The nanobody covered a patch of β-strands on a TonB C-terminal domain-containing protein from Alteromonas, along with nearby loops, helical residues and the target's C-terminal tail. Every structure here, like every gain, loss or lack of change in binding, was computed rather than measured.

Target sequence: MKYAFLASVFTLLSFNVHAVDVFGAVEITHLSPEKAERIWEREKQVMPRSPKAMAMKSVRGCSVFKFDVTEEGKVKNLELVSSLPEAKHFKPVKKLIKGWDWKVIEGKAKANEQKLVRLDFCMNRESSESVEAQCKAQTQLACE

Starting nanobody: EVQLVESGGGLVQAGGSLRLSCVASGITSPLYLLAWYRQPPGNERDWVATIYRKVTFYADSVKGRFTVSRDNAKNTLYLQMNSLEPEDTATYYCWDYGHQIWGQGTLVTVSS

Predicted complex (target, then binder):
Amino acid sequence: MKYAFLASVFTLLSFNVHAVDVFGAVEITHLSPEKAERIWEREKQVMPRSPKAMAMKSVRGCSVFKFDVTEEGKVKNLELVSSLPEAKHFKPVKKLIKGWDWKVIEGKAKANEQKLVRLDFCMNRESSESVEAQCKAQTQLACE
Amino acid sequence: EVQLVESGGGLVQAGGSLRLSCVASGITSPLYLLAWYRQPPGNERDWVATIYRKVTFYADSVKGRFTVSRDNAKNTLYLQMNSLEPEDTATYYCWDYGHQIWGQGTLVTVSS
């Protein structure tokens, strides 16, 4: 939904329809541990959508979290380590992370694993392909 | 161009200690995630430790014996290695995630 309020407040003589597609992307970057050392991975590898509260406010940027995945596969000690913009914008990401289901990587034994995970949230008005590329590139920039 | 230079490697007896340094030069943007890796002779490069801000992570094989730290004023990453074992013999490399660059490595040899 883009415009409707002002267009509807204008008399219907307005020709300015501002229905502009907004494309979003989320990237998850597993900063630590290194891939060979990982014990736990998300059960579903599909990229999550932005939390509704963040999408409604057009929040863009990045956040870095540290947490444990316990030997029972549960998230504990979840902490926002850094973000850009400020931390208040990324509070909904905690619930997103706590909702992930975890499975043990084939060949690994269950154990507690501390993780450092970065999430990037990107939006543009070009295309799904463009915003995905933008978001992948954004993951290489400092998040603070 | 950002460059990373490791130093502090050498020959040490088992049970000894060494401190490695990695100095970054040509910095035009802040360093953010830094790591140590090592490559034992004839083997693949293995992750050792990561530091992001004040948060540190260690491979199980070095936990409790190695400490990673950084001095942002000097753009320097450190690895304090205590209680060294022959299995710690490797070329040690620093890694800068933000610029996607490696140092050239410093050789650590631990004799029994």
């Amino acid at each position: 939904m883009k415009y409707a309020f002002l267009a509807s407040v204008f008399t219907l003589l307005s020709f300015n329809v501002h229905a502009v597609d907004v494309f979003g992307a989320v990237e998850i970057t597993h900063l630590s541990p290194e891939k060979a050392e990982r014990i736990w991975e998300r059960e579903k590898q599909v990229m999550p959508r932005s939390p509704k509260a963040m999408a409604m406010k057009s929040v863009r940027g990045c956040s870095v979290f540290k947490f444990d995945v316990t030997e029972e596969g549960k998230v504990k000690n979840l902490e926002l380590v850094s973000s850009l913009p400020e931390a208040k914008h990324f509070k909904p990401v905690k619930k997103l992370i706590k909702g992930w289901d975890w499975k043990v990587i084939e060949g690994k034994a269950k154990a507690n694993e501390q993780k450092l995970v970065r999430l990037d949230f990107c939006m543009n008005r070009e295309s799904s392909e463009s915003v995905e590329a933008q978001c992948k590139a954004q993951t290489q920039l400092a998040c603070e | 161009e950002v460059q990373l230079v490791e130093s502090g490697g050498g020959l040490v007896q088992a049970g000894g200690s060494l401190r490695l340094s990695c100095v970054a030069s040509g910095i035009t943007s802040p360093l953010y995630l830094l790591a140590w890796y090592r490559q034992p002779p004839g083997n693949e490069r293995d992750w050792v430790a990561t530091i992001y801000r004040k948060v540190t992570f260690y491979a199980d094989s070095v936990k409790g014996r190695f400490t990673v730290s950084r001095d942002n004023a000097k753009n320097t990453l450190y690895l304090q290695m205590n209680s060294l074992e022959p299995e710690d013999t490797a070329t040690y490399y620093c890694w800068d995630y933000g610029h996607q660059i490696w140092g050239q490595g410093t050789l650590v040899t631990v004799s029994s």

Numbering ran sequentially along each chain, without an antibody scheme. The target's strands exposed hydrophobic L31, V64, V81 and L116, bordered by acidic E34, E37 and E144 and basic K66 and R118. Each trial edited the parent sequence, meaning the best design up to that point.

## Trial 1: position 52

Adding Y to N at position 52 was predicted to make binding far weaker, and the edit was discarded. In CDR2, Y52 had rested against target V64, V81, S82 and L116, hydrogen-bonding to S82 and the C143 backbone. The variant had no reliable placement, probably because asparagine was too short and polar to fill that site.

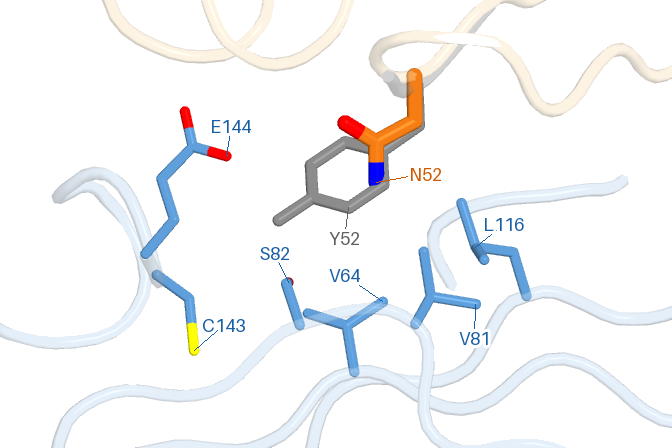
Y to N at position 52, overlaid on the parent's pose near target V64, V81, S82 and L116, with the old side chain gray, the new orange and the target blue. Here and below, any dashes link polar atoms that lie close in one sampled model; the text counts only contacts that most of the models share.

## Trial 2: position 57

F to E at position 57 counted as neutral for predicted binding and was not kept. The ring had touched target S32, Q114, K115 and L116. Glutamate instead hydrogen-bonded to S32 and met P33, while the binder's T56 backbone bonded to target Q114. These polar contacts may have offset the lost packing.

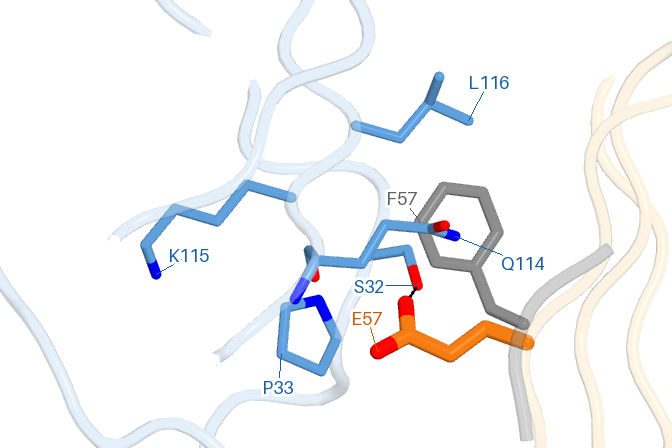
F to E at position 57, with target S32, P33, Q114 and L116.

## Trial 3: positions 32 and 33

Between the parent sequence and a variant with Y to N at position 32 and L to Y at position 33, the better predicted binder was the variant, which became the parent. Binder Y32 had contacted target R118, L141 and A142, whereas N32 hydrogen-bonded to E144, a natural partner for an amide. Binder Y33 kept leucine's contact with target L31. Neither edit could be credited alone.

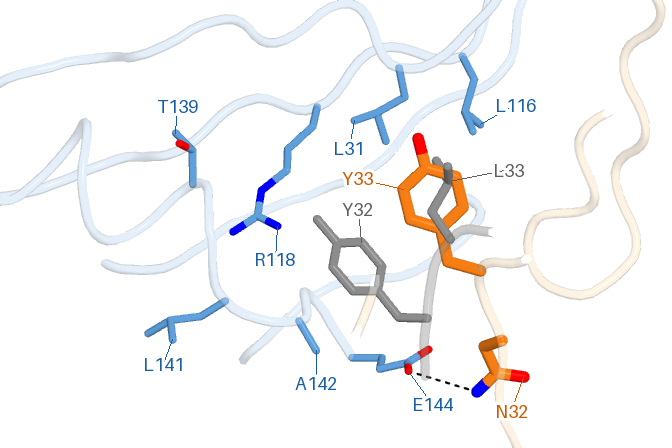
Y to N at position 32 and L to Y at position 33, with target L31, R118 and E144.

## Trial 4: positions 52 and 55

Adding Y to R at position 52 and V to W at position 55 was expected to weaken binding greatly, so both were dropped. No dependable pose emerged. Arginine brought charge to tyrosine's largely hydrophobic site, and tryptophan may have crowded target K66 and V81, where valine had fitted.

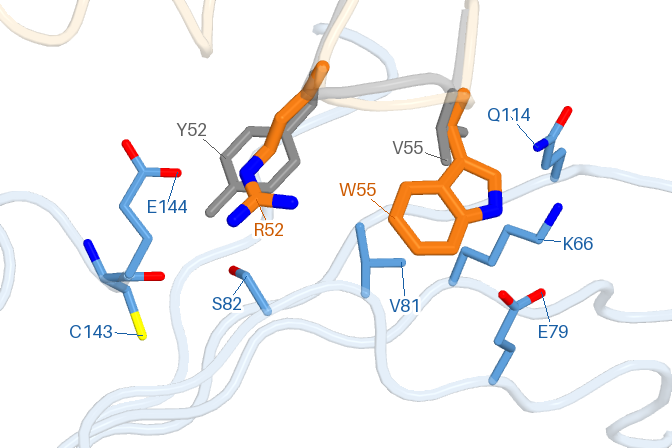
Y to R at position 52 and V to W at position 55, overlaid on the parent's pose near target K66, V81 and S82.

## Trial 5: position 98

G to N at position 98 amounted to a neutral edit for modelled binding, and the parent sequence stayed. Glycine had made no steady contact, while asparagine reached target A142 and hydrogen-bonded to the Q140 backbone. Its CDR3 neighbours also gained contacts, but binder Y52 lost its bond to target C143, perhaps cancelling the benefit.

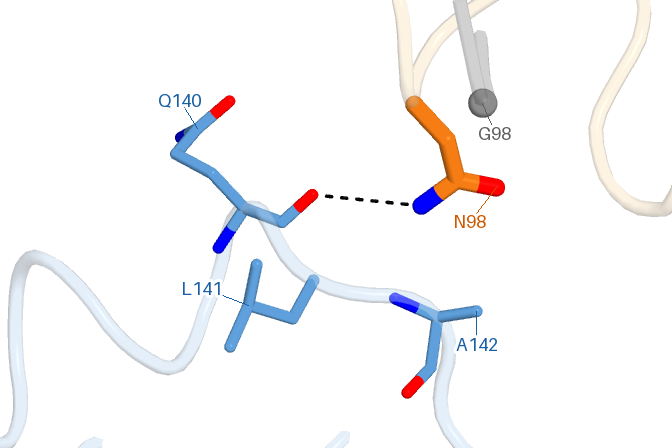
G to N at position 98, with target Q140, L141 and A142.

## Trial 6: positions 53 and 97

Against a variant with R to N at position 53 and Y to S at position 97, the parent sequence was by far the better predicted binder and was retained. The variant could not be placed with confidence. Binder R53 had contacted target V81 and S82 and formed a salt bridge with E144. Binder Y97 had no steady partner, making the lost arginine the likelier cause.

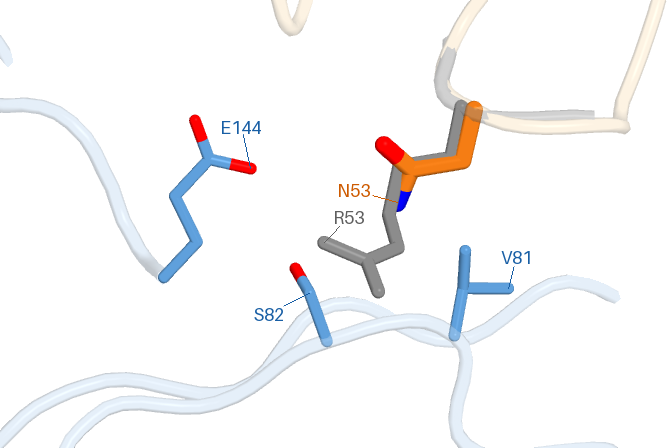
R to N at position 53, overlaid on the parent's pose near target V81, S82 and E144.

## Trial 7: positions 52 and 59

Introducing Y to F at position 52 and A to G at position 59 made predicted binding far weaker, and neither was kept. The pose became uncertain. Phenylalanine lacked the hydroxyl for bonding to target S82 and C143. Binder A59 had only grazed target E37, though glycine could have loosened the backbone.

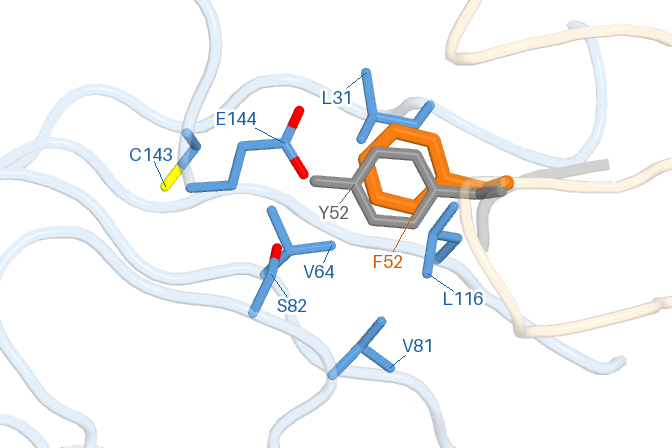
Y to F at position 52, with target V64, V81, S82 and C143.

## Trial 8: positions 33 and 50

Y to V at position 33 with T to N at position 50 was a predicted downgrade and was set aside. Valine kept the contact with target L31 and added L116, and asparagine hydrogen-bonded to target S32, which threonine had only brushed. However, the binder shifted and lost its hydrogen bonds from N32 to target E144 and from D60 to target E37, which plausibly outweighed the local gains.

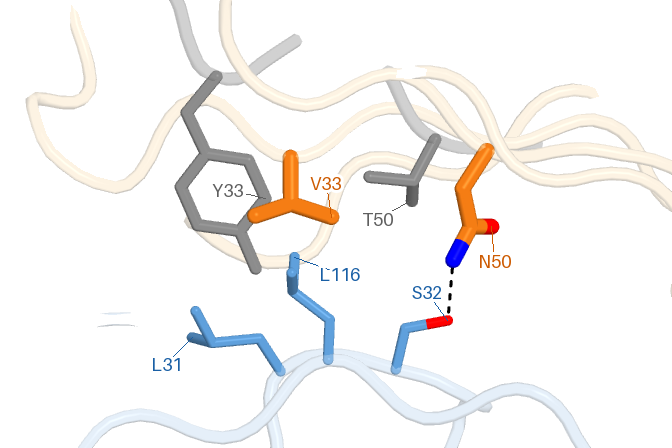
Y to V at position 33 and T to N at position 50, with target L31, S32 and L116.

## Trial 9: position 56

Compared with T to I at position 56, the parent sequence was predicted to bind better, and it stayed. Both side chains only skimmed target Q114. Binder R53 lost its packing against target V81, but the contacts offered no clear explanation.

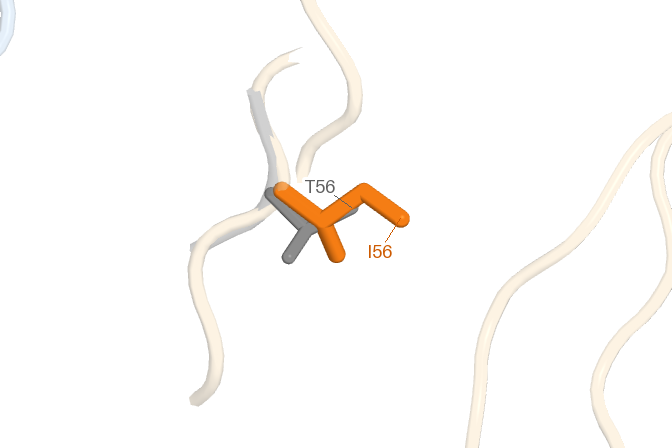
T to I at position 56, with no target residue near enough to draw.

## Trial 10: positions 53 and 59

Adding R to Y at position 53 and A to Y at position 59 was computed to make binding much weaker, and both were rejected. No convincing pose remained. Tyrosine could not replace arginine's salt bridge to target E144, and the second ring may have been too bulky near target E37.

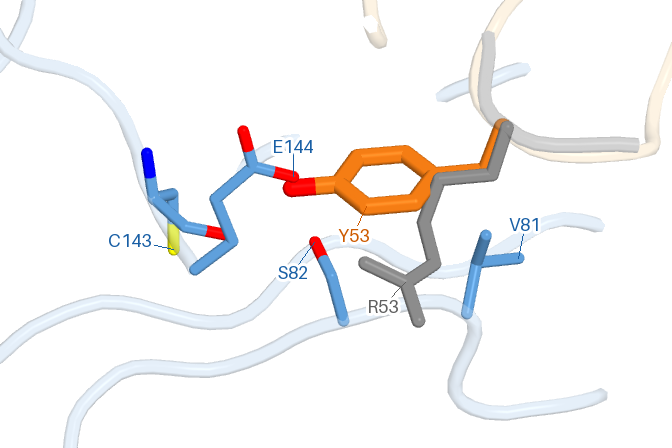
R to Y at position 53, overlaid on the parent's pose near target V81, S82 and E144.

## Trial 11: positions 52 and 53

Y to R at position 52 with R to G at position 53 was a large predicted downgrade and went no further. The variant, which lacked a trustworthy placement, gave up both the ring on the target's strands and the side chain paired with target E144. An arginine one position earlier apparently replaced neither.

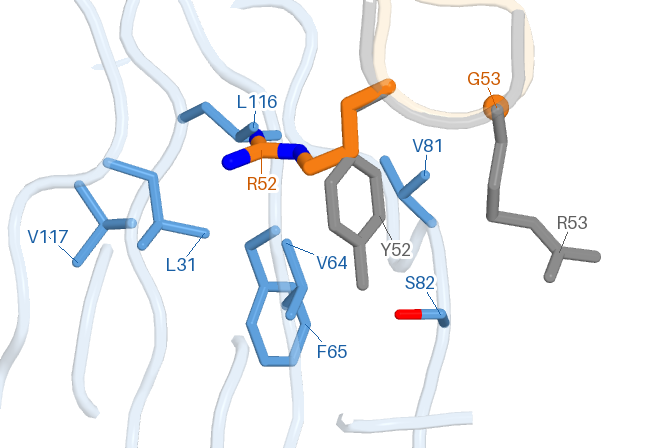
Y to R at position 52 and R to G at position 53, overlaid on the parent's pose near target V64, V81 and L116.

## Trial 12: positions 33 and 52

Set beside a variant with Y to N at position 33 and Y to F at position 52, the parent sequence remained much the better predicted binder. The variant's pose was unresolved. It lacked the binder's Y33 ring, which had covered target L31, and the Y52 hydroxyl. A second loss with phenylalanine suggested that the hydroxyl mattered, although that edit was never tested alone.

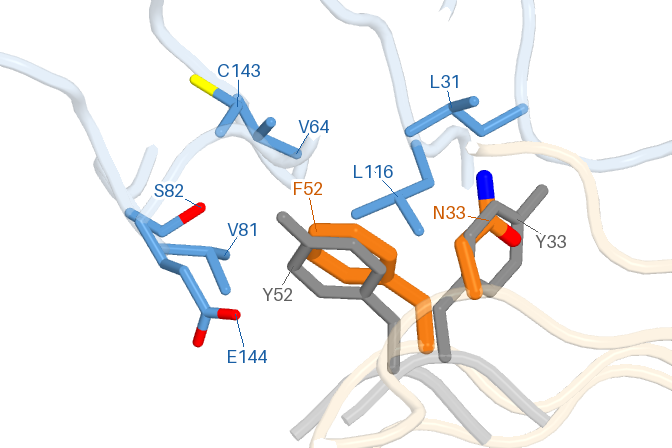
Y to N at position 33 and Y to F at position 52, with target L31, S82 and C143.

## Trial 13: position 57

Introducing F to L at position 57 was expected to weaken binding, so phenylalanine stayed. Leucine still met target Q114, K115 and L116 but exchanged S32 for K66, and binder Y37 lost its hydrogen bond to target E34. Since glutamate had been tolerated here, contact with target S32 may have mattered more than hydrophobicity.

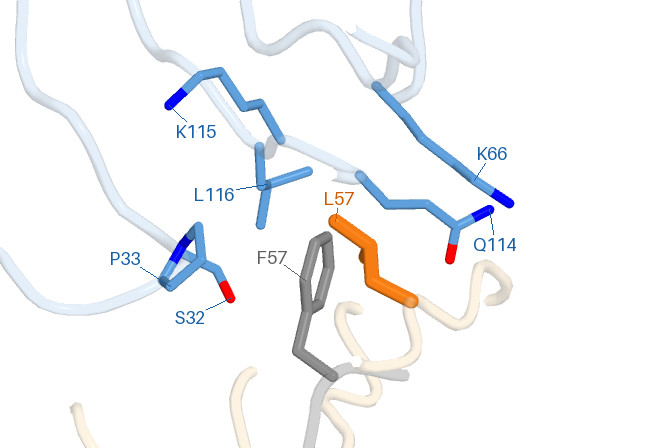
F to L at position 57, with target S32, K66, Q114 and L116.

## Trial 14: position 97

Y to R at position 97 counted as an upgrade to predicted binding and was carried forward. Tyrosine had no steady contact in the parent sequence, whereas arginine lay against target L31 and hydrogen-bonded to the T139 backbone. Its long reach apparently outweighed repulsion from nearby target R118.

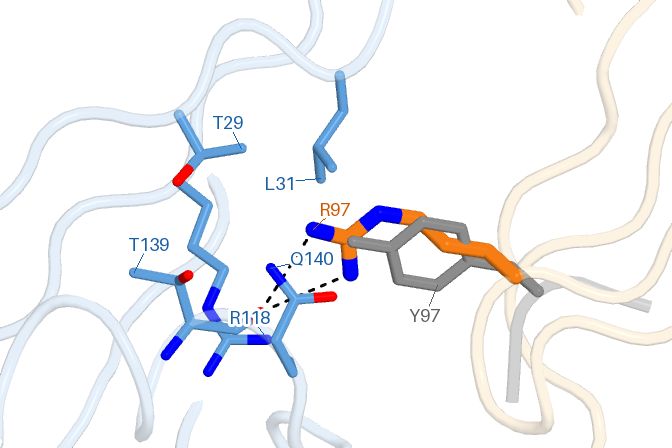
Y to R at position 97, with target L31, R118 and T139.

## Trial 15: position 53

Between the parent sequence and R to N at position 53, the parent was predicted to bind far better and was kept. Asparagine touched target A142 and E144 but lost the salt bridge and the contacts with V81 and S82. The binder shifted, breaking its N32 and Y37 hydrogen bonds. This single edit suggested that arginine's length and charge helped hold the pose.

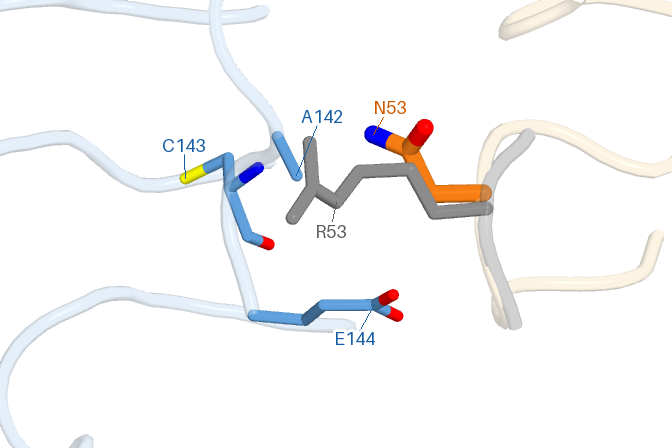
R to N at position 53, with the old binder overlaid on the new pose near target A142, C143 and E144.

## Trial 16: position 98

Adding G to N at position 98 was predicted to tighten binding, and the edit joined the parent sequence. Glycine had only brushed target Q140, while asparagine rested on A142. The same edit had been neutral beside binder Y97, so its value seemed to depend on R97.

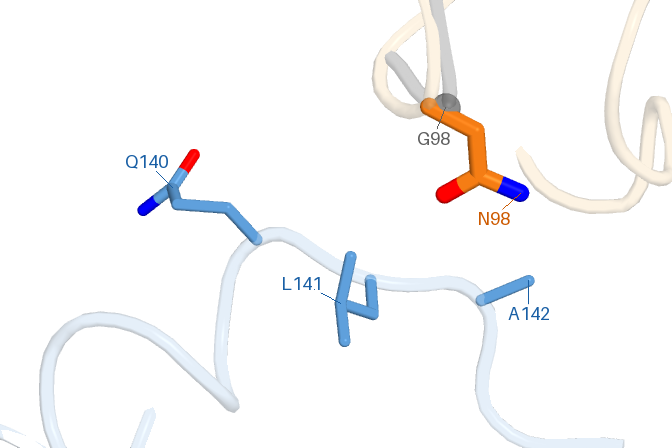
G to N at position 98, with target Q140, L141 and A142.

## Trial 17: positions 30 and 34

P to I at position 30 with L to M at position 34 was a predicted upgrade, and both were kept. Proline had touched target A142 and E144. Isoleucine met only E144, against which binder R53 now also packed. Binder position 34 had no steady contact before or after. CDR1 may have settled more favorably, but the contacts did not reveal which edit helped.

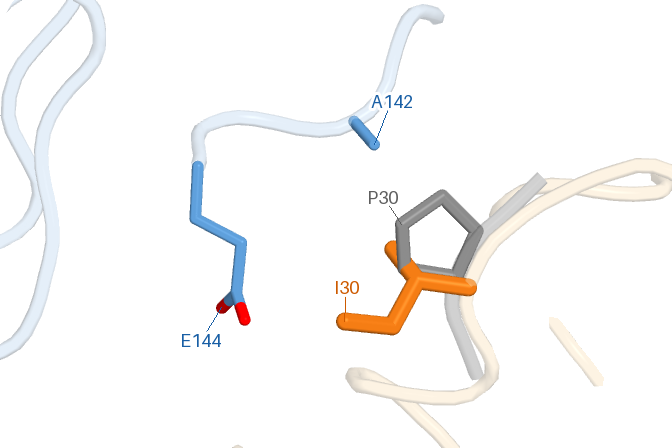
P to I at position 30, with target A142 and E144.

## What the predictions favored

The best design carried I30, N32, Y33, M34, R97 and N98. It was predicted to bind far better than the starting nanobody, with a confidently modelled interface.

Final nanobody: EVQLVESGGGLVQAGGSLRLSCVASGITSILNYMAWYRQPPGNERDWVATIYRKVTFYADSVKGRFTVSRDNAKNTLYLQMNSLEPEDTATYYCWDRNHQIWGQGTLVTVSS

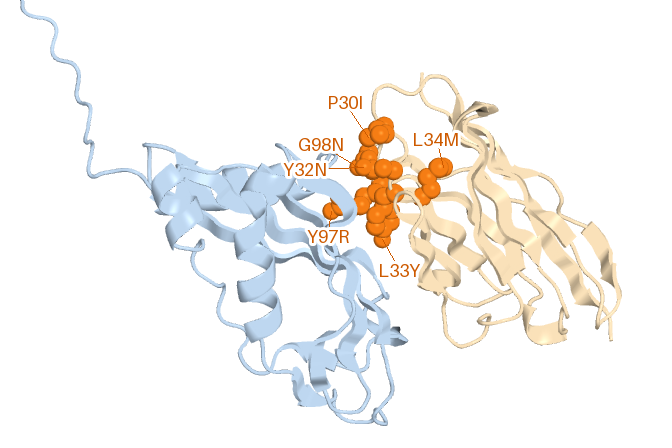
The final complex, with the target pale blue, the binder pale orange and side chains changed from the start as orange spheres.

The predictions favored a binder anchored by Y52, with a ring for the target's hydrophobic strands and a hydroxyl for S82 and C143, and by R53, with a long, positive side chain for target E144. Around these, they favored an amide at binder position 32 facing target E144, Y33 and R97 against target L31, and N98 beside target A142 once R97 was present. The binder's framework Y37 and W47 covered the region around target E34, while its V55 and F57 lay on the strands.

Glutamate was tolerated at binder position 57, but the predictions argued against leucine there, isoleucine at 56, and V33 combined with N50. Above all, they favored leaving binder Y52 and R53 intact, since every variant that altered either was predicted to bind far more weakly.